Side-chain changes in a minibinder against a Winogradskyella DUF4296 protein

The target is a DUF4296 domain-containing protein from Winogradskyella.

Target sequence: MRHLFFLILAILSLLSCEPKLKPDKPDNLIAEDKMTDVLYDMFIVSSAKGISRTKFEKIGLNPEQYILKKHNIDSLQFAQSNDYYAHDVEVYKAMIETIKSRLSAEKEKYKAIEKEEQEEKKRQKDSLRKLRQANKTKEKLIDPPSRVKEIGKD

Starting binder sequence: SDMEDFFKDFFKGENGEIAIKLFKELFEELKEDFEKEGGDEESKERLFRLFIRKFKELFEDFLN

Folding the sequences together gives this model.
Amino acid sequence: MRHLFFLILAILSLLSCEPKLKPDKPDNLIAEDKMTDVLYDMFIVSSAKGISRTKFEKIGLNPEQYILKKHNIDSLQFAQSNDYYAHDVEVYKAMIETIKSRLSAEKEKYKAIEKEEQEEKKRQKDSLRKLRQANKTKEKLIDPPSRVKEIGKD
Amino acid sequence: SDMEDFFKDFFKGENGEIAIKLFKELFEELKEDFEKEGGDEESKERLFRLFIRKFKELFEDFLN
């Protein structure tokens, strides 16, 4: 009798410990690929707010509204879709891993762009320096610009 | 628009590094807790559900 009682309690605990029943699939569920794109954009905004919340708020942007409009979704649709997907560990994990991969890829892309831009700036500075050096050699043989201060004057 | 420029420019400079660091710190915090509690499959599943919950909290501004 005590063993049956503990077995029933254990079964009830397992039933009670089951996470909330998976929410019903929304009629307007955001497709998985699109949901991943939405979450990616929202993560970027959340990160930017963490970096400089005051600066972000001062420019008066509404990133929440922008993201909703960009993806042609509304706030309720997003909330219901996110709740549905977050109760599916394997699906939500796949979305999170895709977001992580995309963050890394975009960082590497812009790292390469910045490197090319800095190399181009260096070439332009080197060309300008060579031109200035050539002009300095000529300037020793040619008059200085007009209205130059005279040495030892008033 | 200003928001389009924000997304295009986000990865210039240090913002992309900070975003990836935030992602990694969230994951490493949970990994340390996992190692303290042991490493069986049930603990791993519970730890990942905690990560999902913390990840969802980043989007609370979009829930109203």

Every structure and binding effect described here is computed, not measured.

1. Following F7W, the complex with the target is predicted to be less stable. Phe7, in the binder's first helix, sits among target Asp41, Ile44, Val45, Tyr66 and Ile67. The tryptophan mutant cannot be placed reliably on the target, so there are no new contacts to read. The indole may simply be too large for this mostly hydrophobic pocket. The starting design remains the running best.

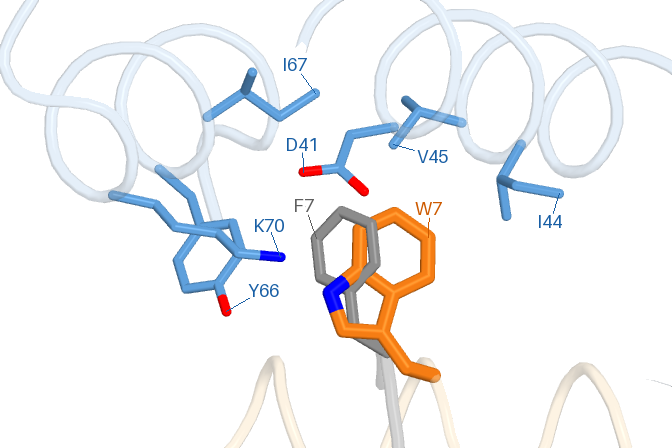
F7W beside target Asp41, Ile44, Val45, Tyr66 and Ile67, with the old side chain in gray, the new one in orange and target residues in blue. Only one of the repeated predictions is pictured each time, with dashes for its possible hydrogen bonds; some don't hold up in repeat predictions, and the text doesn't count them.

2. With D61N in place, the binder is predicted to match the running best. Asp61, in the binder's C-terminal loop, forms a salt bridge with target Lys49 but also lies near the negative charge of target Glu64. Neutral asparagine only grazes Lys49. An attraction and a repulsion disappear together and plausibly cancel, and the change is not kept.

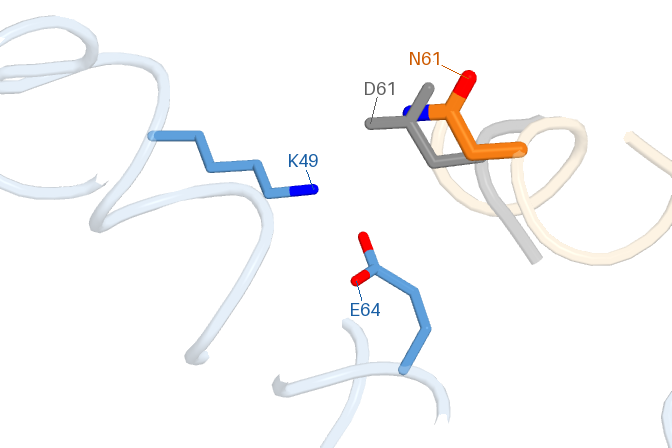
D61N with target Lys49 and Glu64.

3. The predicted outcome of F48E for engagement of the target is an improvement. Phe48, in the binder's third helix, rests against target Val89 and Lys93. Glutamate forms a salt bridge with that lysine, despite having target Glu90 nearby. Elsewhere, binder Phe23 gains target Ile99 and binder Ile52 gains target Ala86, while binder Leu22 leaves target Ser47. This charged patch may be a poor home for an aromatic ring, though the mutant cannot separate removing the ring from adding the charge. F48E is carried forward.

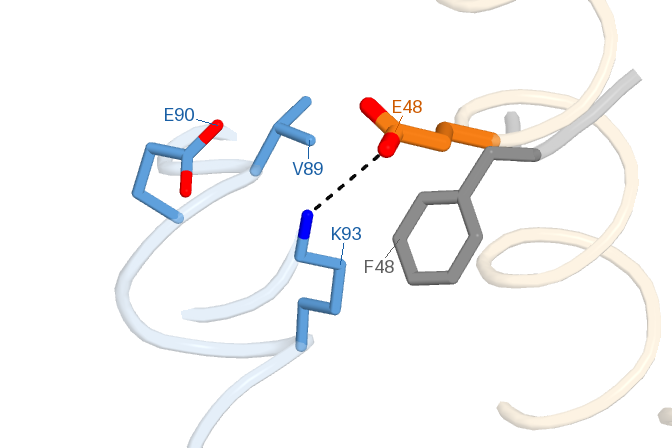
F48E with target Val89, Glu90 and Lys93.

4. Following M3F, the modelled complex is far less stable. Met3, in the binder's first helix, lies against target Leu61, Pro63 and Tyr66. With phenylalanine there, no trustworthy binding arrangement emerges, so any explanation is tentative. Methionine can bend to follow a surface, and a rigid ring may not fit the same space. Met3 stays.

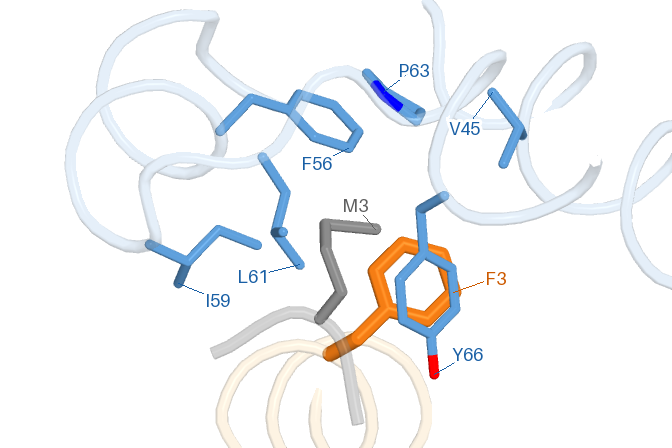
M3F with target Phe56, Ile59, Leu61, Pro63 and Tyr66.

5. With I18L in place, the binder is expected to bind about as well as the running best. Ile18, in the binder's second helix, touches target Ile51, and leucine does the same. The two side chains have the same size and similar hydrophobicity, and this contact seems indifferent to where they branch. Ile18 is retained.

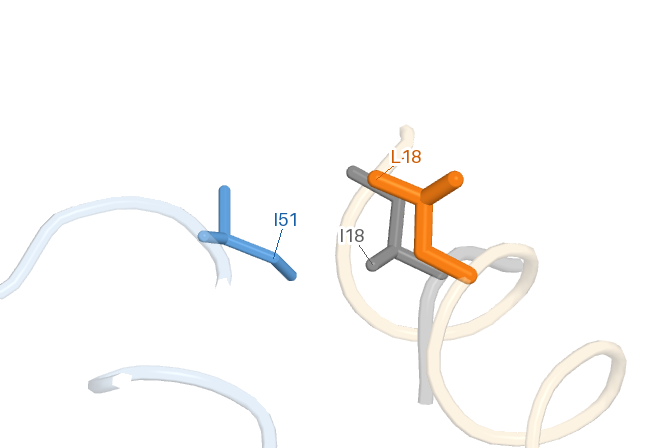
I18L with target Ile51.

6. The computed outcome of K8V is a loss of binding. In the running best, Lys8 of the first helix only brushes target Tyr110, as does valine. The mutant even gains a salt bridge from binder Glu17 to target Lys107, so the contacts do not explain the result. Valine's lower preference for helices is one possible cause. The change is dropped.

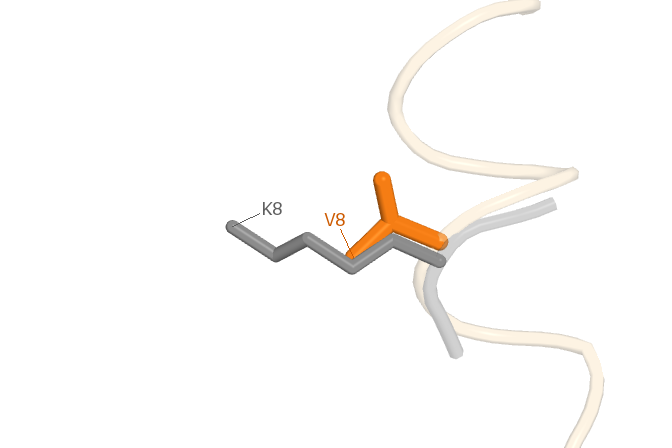
K8V, with no target residue close enough to be drawn.

7. Following K56Y, the complex is predicted to be about equally stable. Lys56, in the binder's third helix, makes a salt bridge with target Asp83 and leans on target Ala86. Tyrosine keeps Ala86, adds target Asn82 and hydrogen-bonds to Asp83. This looks like an even trade between two ways of meeting the same carboxylate, and Lys56 stays.

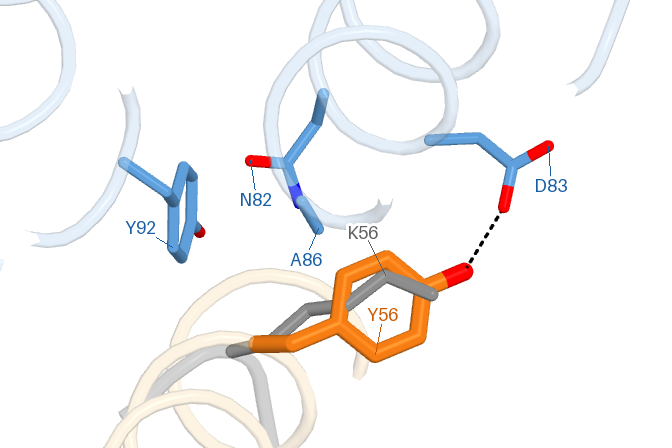
K56Y with target Asn82, Asp83, Ala86 and Tyr92.

8. With F6W in place, predicted binding is level with the running best. Phe6, in the binder's first helix, contacts target Ile44, Ala48 and Phe56. Tryptophan holds these and extends to target Val45 and Ile59, while binder Leu63 loses touch with target Phe78. There is apparently room for a larger ring here, but filling it brings no net benefit. The running best is unchanged.

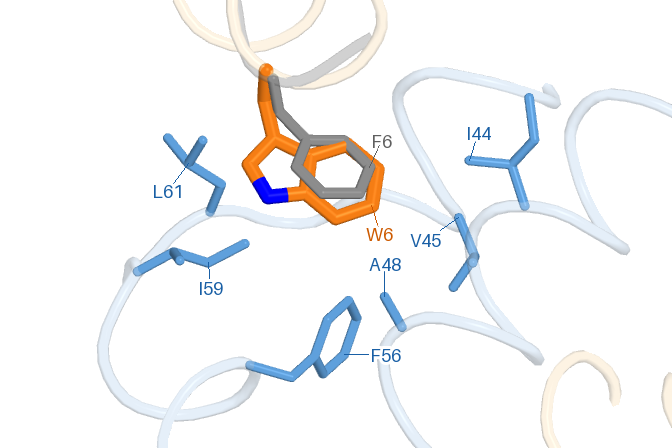
F6W with target Ile44, Val45, Ala48, Phe56 and Ile59.

9. The predicted outcome of F7I for engagement of the target is a large loss. Where binder Phe7 spans target Asp41, Ile44, Val45, Tyr66 and Ile67, isoleucine reaches only Ile44. Other contacts shift too: binder Phe6 loses target Ile44 and binder Phe11 loses target Lys107, although binder Phe10 picks up target Ser47 and Ile51. Taken with F7W, this suggests a pocket closely matched to phenylalanine, which isoleucine underfills and tryptophan overfills. Phe7 stays.

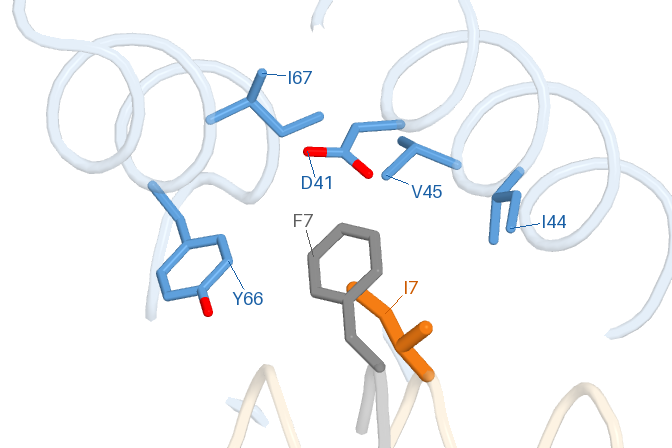
F7I with target Asp41, Ile44, Val45, Tyr66 and Ile67.

10. Following I52A, the modelled complex is about as stable as before. Ile52, in the binder's third helix, lies across target Ala86, Val89 and Tyr92, whereas alanine scarcely reaches Ala86. Binder Phe10 meanwhile gains target Ile51. Either that compensates or the isoleucine contributes less than its contacts suggest, since touching the target need not mean holding it. The change is not carried forward.

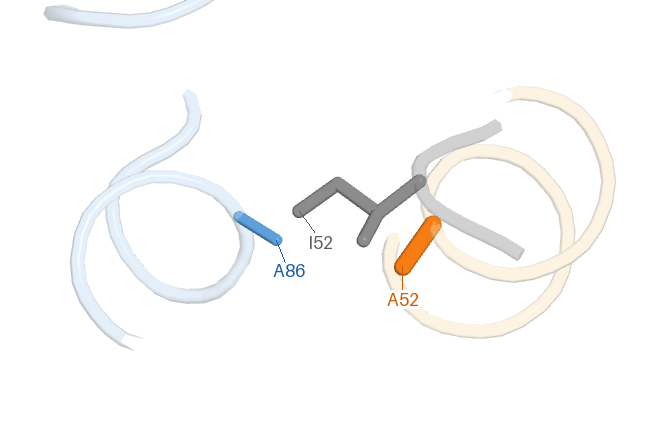
I52A with target Ala86, the old binder superposed on the new pose.

11. With F23D in place, the binder is predicted to underperform the running best. Phe23, in the binder's second helix, nestles among target Phe43, Ile96, Ile99, Lys100 and Leu103. The mutant docks differently, with its aspartate hydrogen-bonded to target Tyr92 instead. Burying a carboxylate among hydrocarbon side chains costs it its water, which probably drives the rearrangement. The change is discarded.

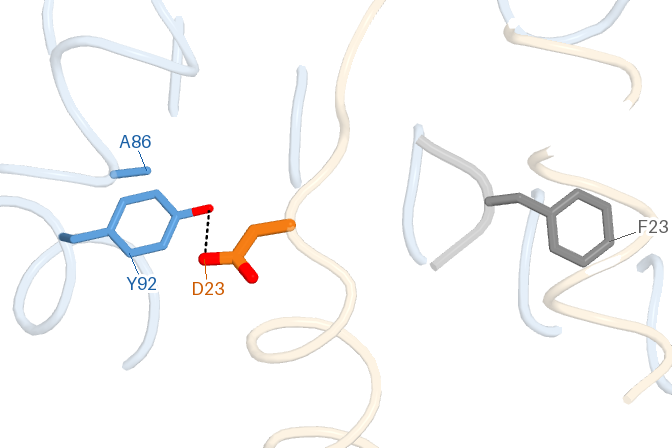
F23D with target Ala86 and Tyr92, the old binder superposed on the new pose.

12. The computed outcome of L63F is stronger engagement of the target. Leu63, in the binder's C-terminal loop, contacts only target Phe78. Phenylalanine keeps that partner and also meets target Met42, Glu64, Leu68 and Ser75, although binder Phe7 gives up target Ile67. The broad ring seems to settle into a pocket that leucine does not occupy, anchoring the end of the chain. L63F joins F48E in the running best.

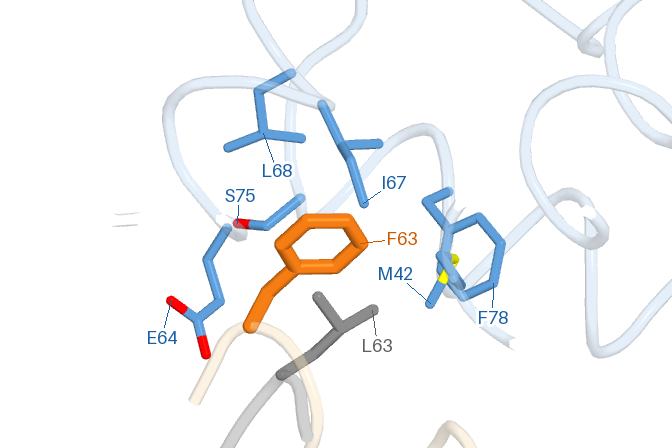
L63F with target Met42, Glu64, Leu68, Ser75 and Phe78.

13. Following F11N, the complex is expected to be less stable. Phe11, in the binder's first helix, bridges target Ile44 and a helical stretch bearing target Leu103, Glu106 and Tyr110. Asparagine retains Glu106 and Tyr110 but loses Ile44 and Leu103. The lost partners are the aliphatic ones, so their burial by the ring is probably what matters. Phe11 is retained.

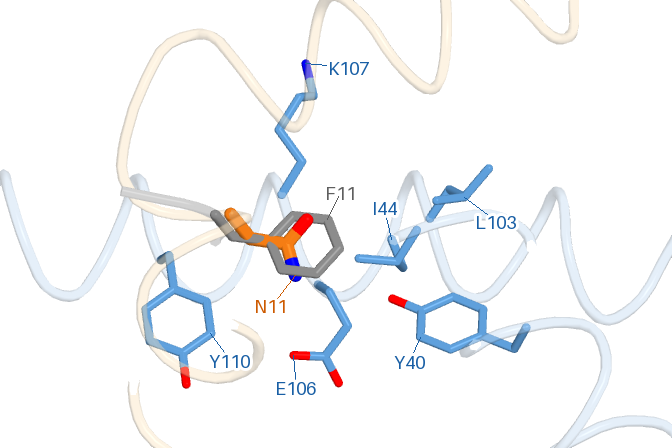
F11N with target Ile44, Leu103, Glu106 and Tyr110.

14. With G13R in place, predicted binding falls below that of the running best. Gly13, in the loop between the binder's first two helices, makes only a glancing contact with target Glu114. Arginine might seem a natural partner for that acid, but it finds no lasting contact with the target. Binder Phe11 gains target Tyr40, so the contacts offer no clear cause. The turn may need the backbone freedom of glycine, which stays.

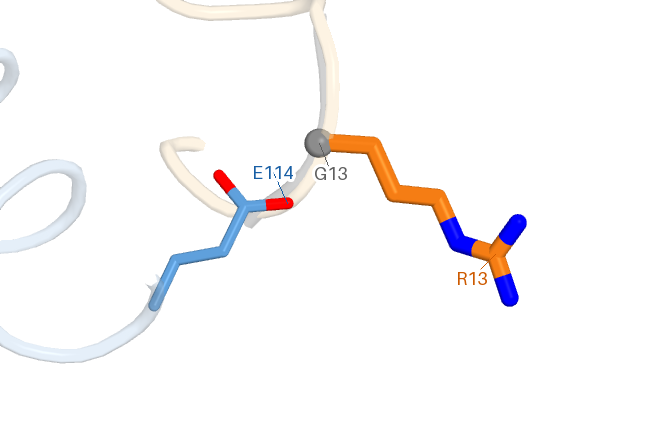
G13R with target Glu114.

15. The predicted outcome of F63M for engagement of the target is a loss. Methionine at this binder position keeps target Phe78 but trades target Met42, Glu64, Leu68 and Ser75 for Ala79 and Asn82. Gains elsewhere, including a salt bridge from binder Asp61 to target Lys49, do not make up the difference. Methionine and leucine both miss the pocket that phenylalanine enters, suggesting that the ring's shape matters beyond hydrophobicity alone. Phe63 stays.

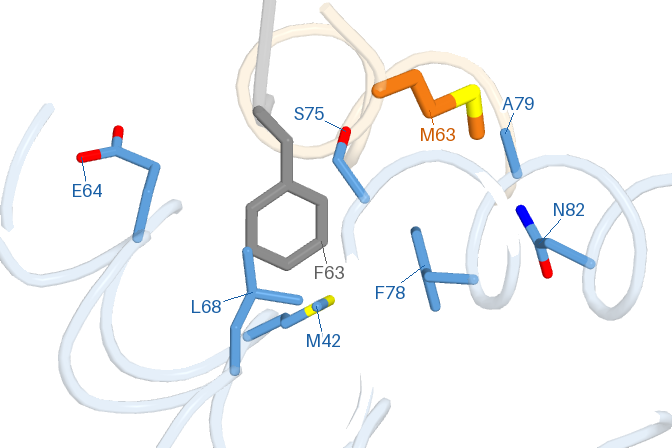
F63M with target Met42, Glu64, Leu68, Ser75, Phe78, Ala79 and Asn82.

16. Following F23I, the modelled complex is more stable. Isoleucine keeps the phenylalanine's contacts with target Phe43, Ile96, Ile99 and Lys100, giving up Leu103. The backbone at binder Phe11 and Gly13 now hydrogen-bonds to target Lys107, and binder Phe27 reaches target Ile96, while some contacts lapse, including that of binder Phe55 with target Ile99. Set beside F23D, this suggests that the site needs a hydrophobic residue, and that a more compact one lets the rest of the binder seat better. F23I is carried forward with F48E and L63F.

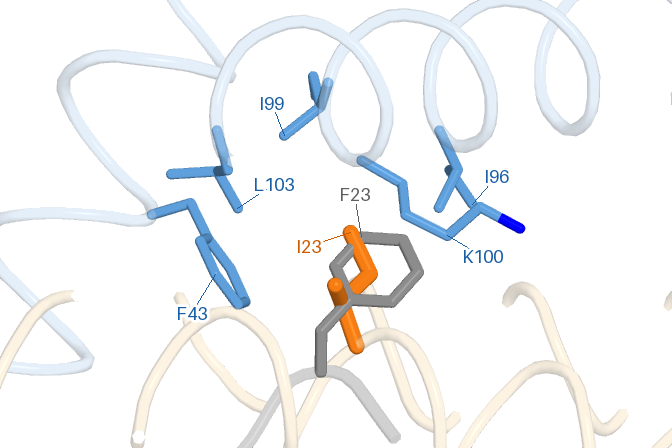
F23I with target Phe43, Ile96, Ile99, Lys100 and Leu103.

17. With E48L in place, the binder is predicted to match the running best. Leucine cannot make the salt bridge from binder Glu48 to target Lys93, but it lies against that lysine and target Val89, and binder Phe27 and Leu30 also close in on Lys93. The salt bridge therefore looks replaceable, and the earlier gain from F48E may owe more to removing the ring than to adding a charge. Glu48 is retained.

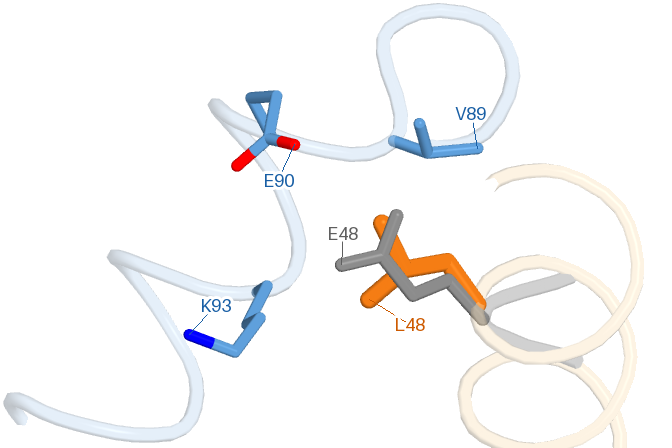
E48L with target Val89, Glu90 and Lys93.

18. The computed outcome of I20H is essentially no change in binding. Ile20, in the binder's second helix, touches target Leu103 and Lys107, while histidine meets target Lys100, Leu103 and Ser104. Lys107 loses its hydrogen bonds to the backbone of binder Phe11 and Gly13 but gains a salt bridge with binder Glu17. These exchanges appear to balance, and Ile20 stays.

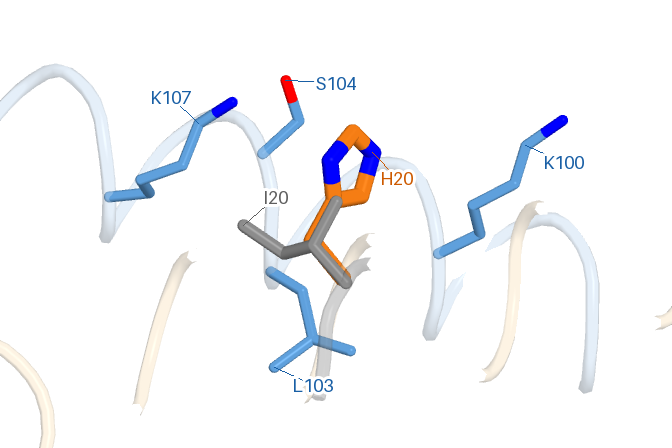
I20H with target Lys100, Leu103, Ser104 and Lys107.

19. Following F55W, the predicted stability of the complex is about the same. Phe55, in the binder's third helix, sits against target Phe43, Tyr92 and Ile96. Tryptophan keeps these, adds target Ile99 and hydrogen-bonds to Tyr92. Further along, binder Asp61 gains a salt bridge with target Arg53, binder Phe59 loses target Leu39, and binder Phe62 swaps target Ile67 for Ser46. The local gains may be offset by that reshuffling, and the change is not kept.

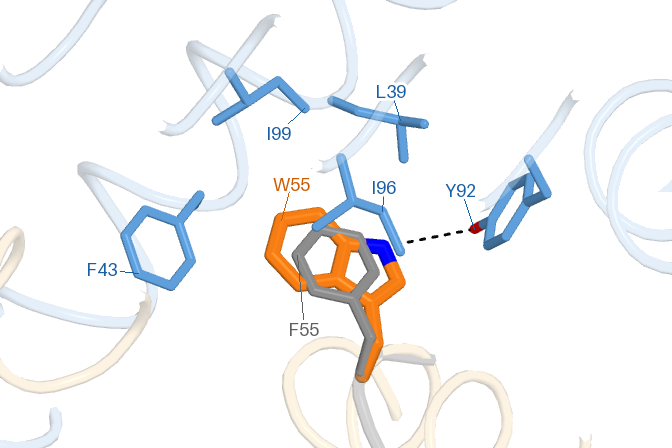
F55W with target Leu39, Phe43, Tyr92, Ile96 and Ile99.

The best design overall is F23I/F48E/L63F. It is predicted to bind far better than the starting design, and its interface is modelled with confidence.

Final binder sequence: SDMEDFFKDFFKGENGEIAIKLIKELFEELKEDFEKEGGDEESKERLERLFIRKFKELFEDFFN

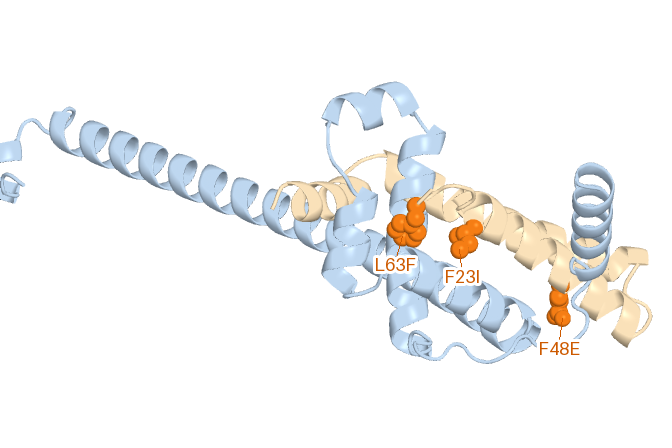
The whole final complex, with the target in pale blue, the binder in pale orange and the side chains changed by F23I/F48E/L63F as orange spheres.

For this target, the predictions favor hydrophobic side chains fitted by shape. In the binder's first helix, they favor phenylalanine at position 7, against target Ile44, Val45 and Tyr66, and at position 11, against target Ile44, Leu103 and Tyr110, with flexible methionine preferred to phenylalanine at position 3. Binder position 23 does best with a compact hydrophobic residue, isoleucine, facing target Phe43, Ile96 and Ile99. Binder position 63 does best with a phenyl ring reaching target Met42, Leu68 and Phe78. At binder position 48, beside target Lys93, glutamate is preferred to phenylalanine, and leucine serves about as well as glutamate.

Binder positions 6, 18, 20, 52, 55, 56 and 61 each tolerate the one alternative tried, and extra contacts there bring no predicted gain. The changes to avoid in the binder are a larger ring or a short branched side chain at 7, a bulky ring at 3, a small polar residue at 11, an acid at 23 and an aliphatic substitute for the ring at 63. The predictions also favor keeping binder Lys8 and Gly13, perhaps because they support the helix and turn that present the hydrophobic side chains to the target.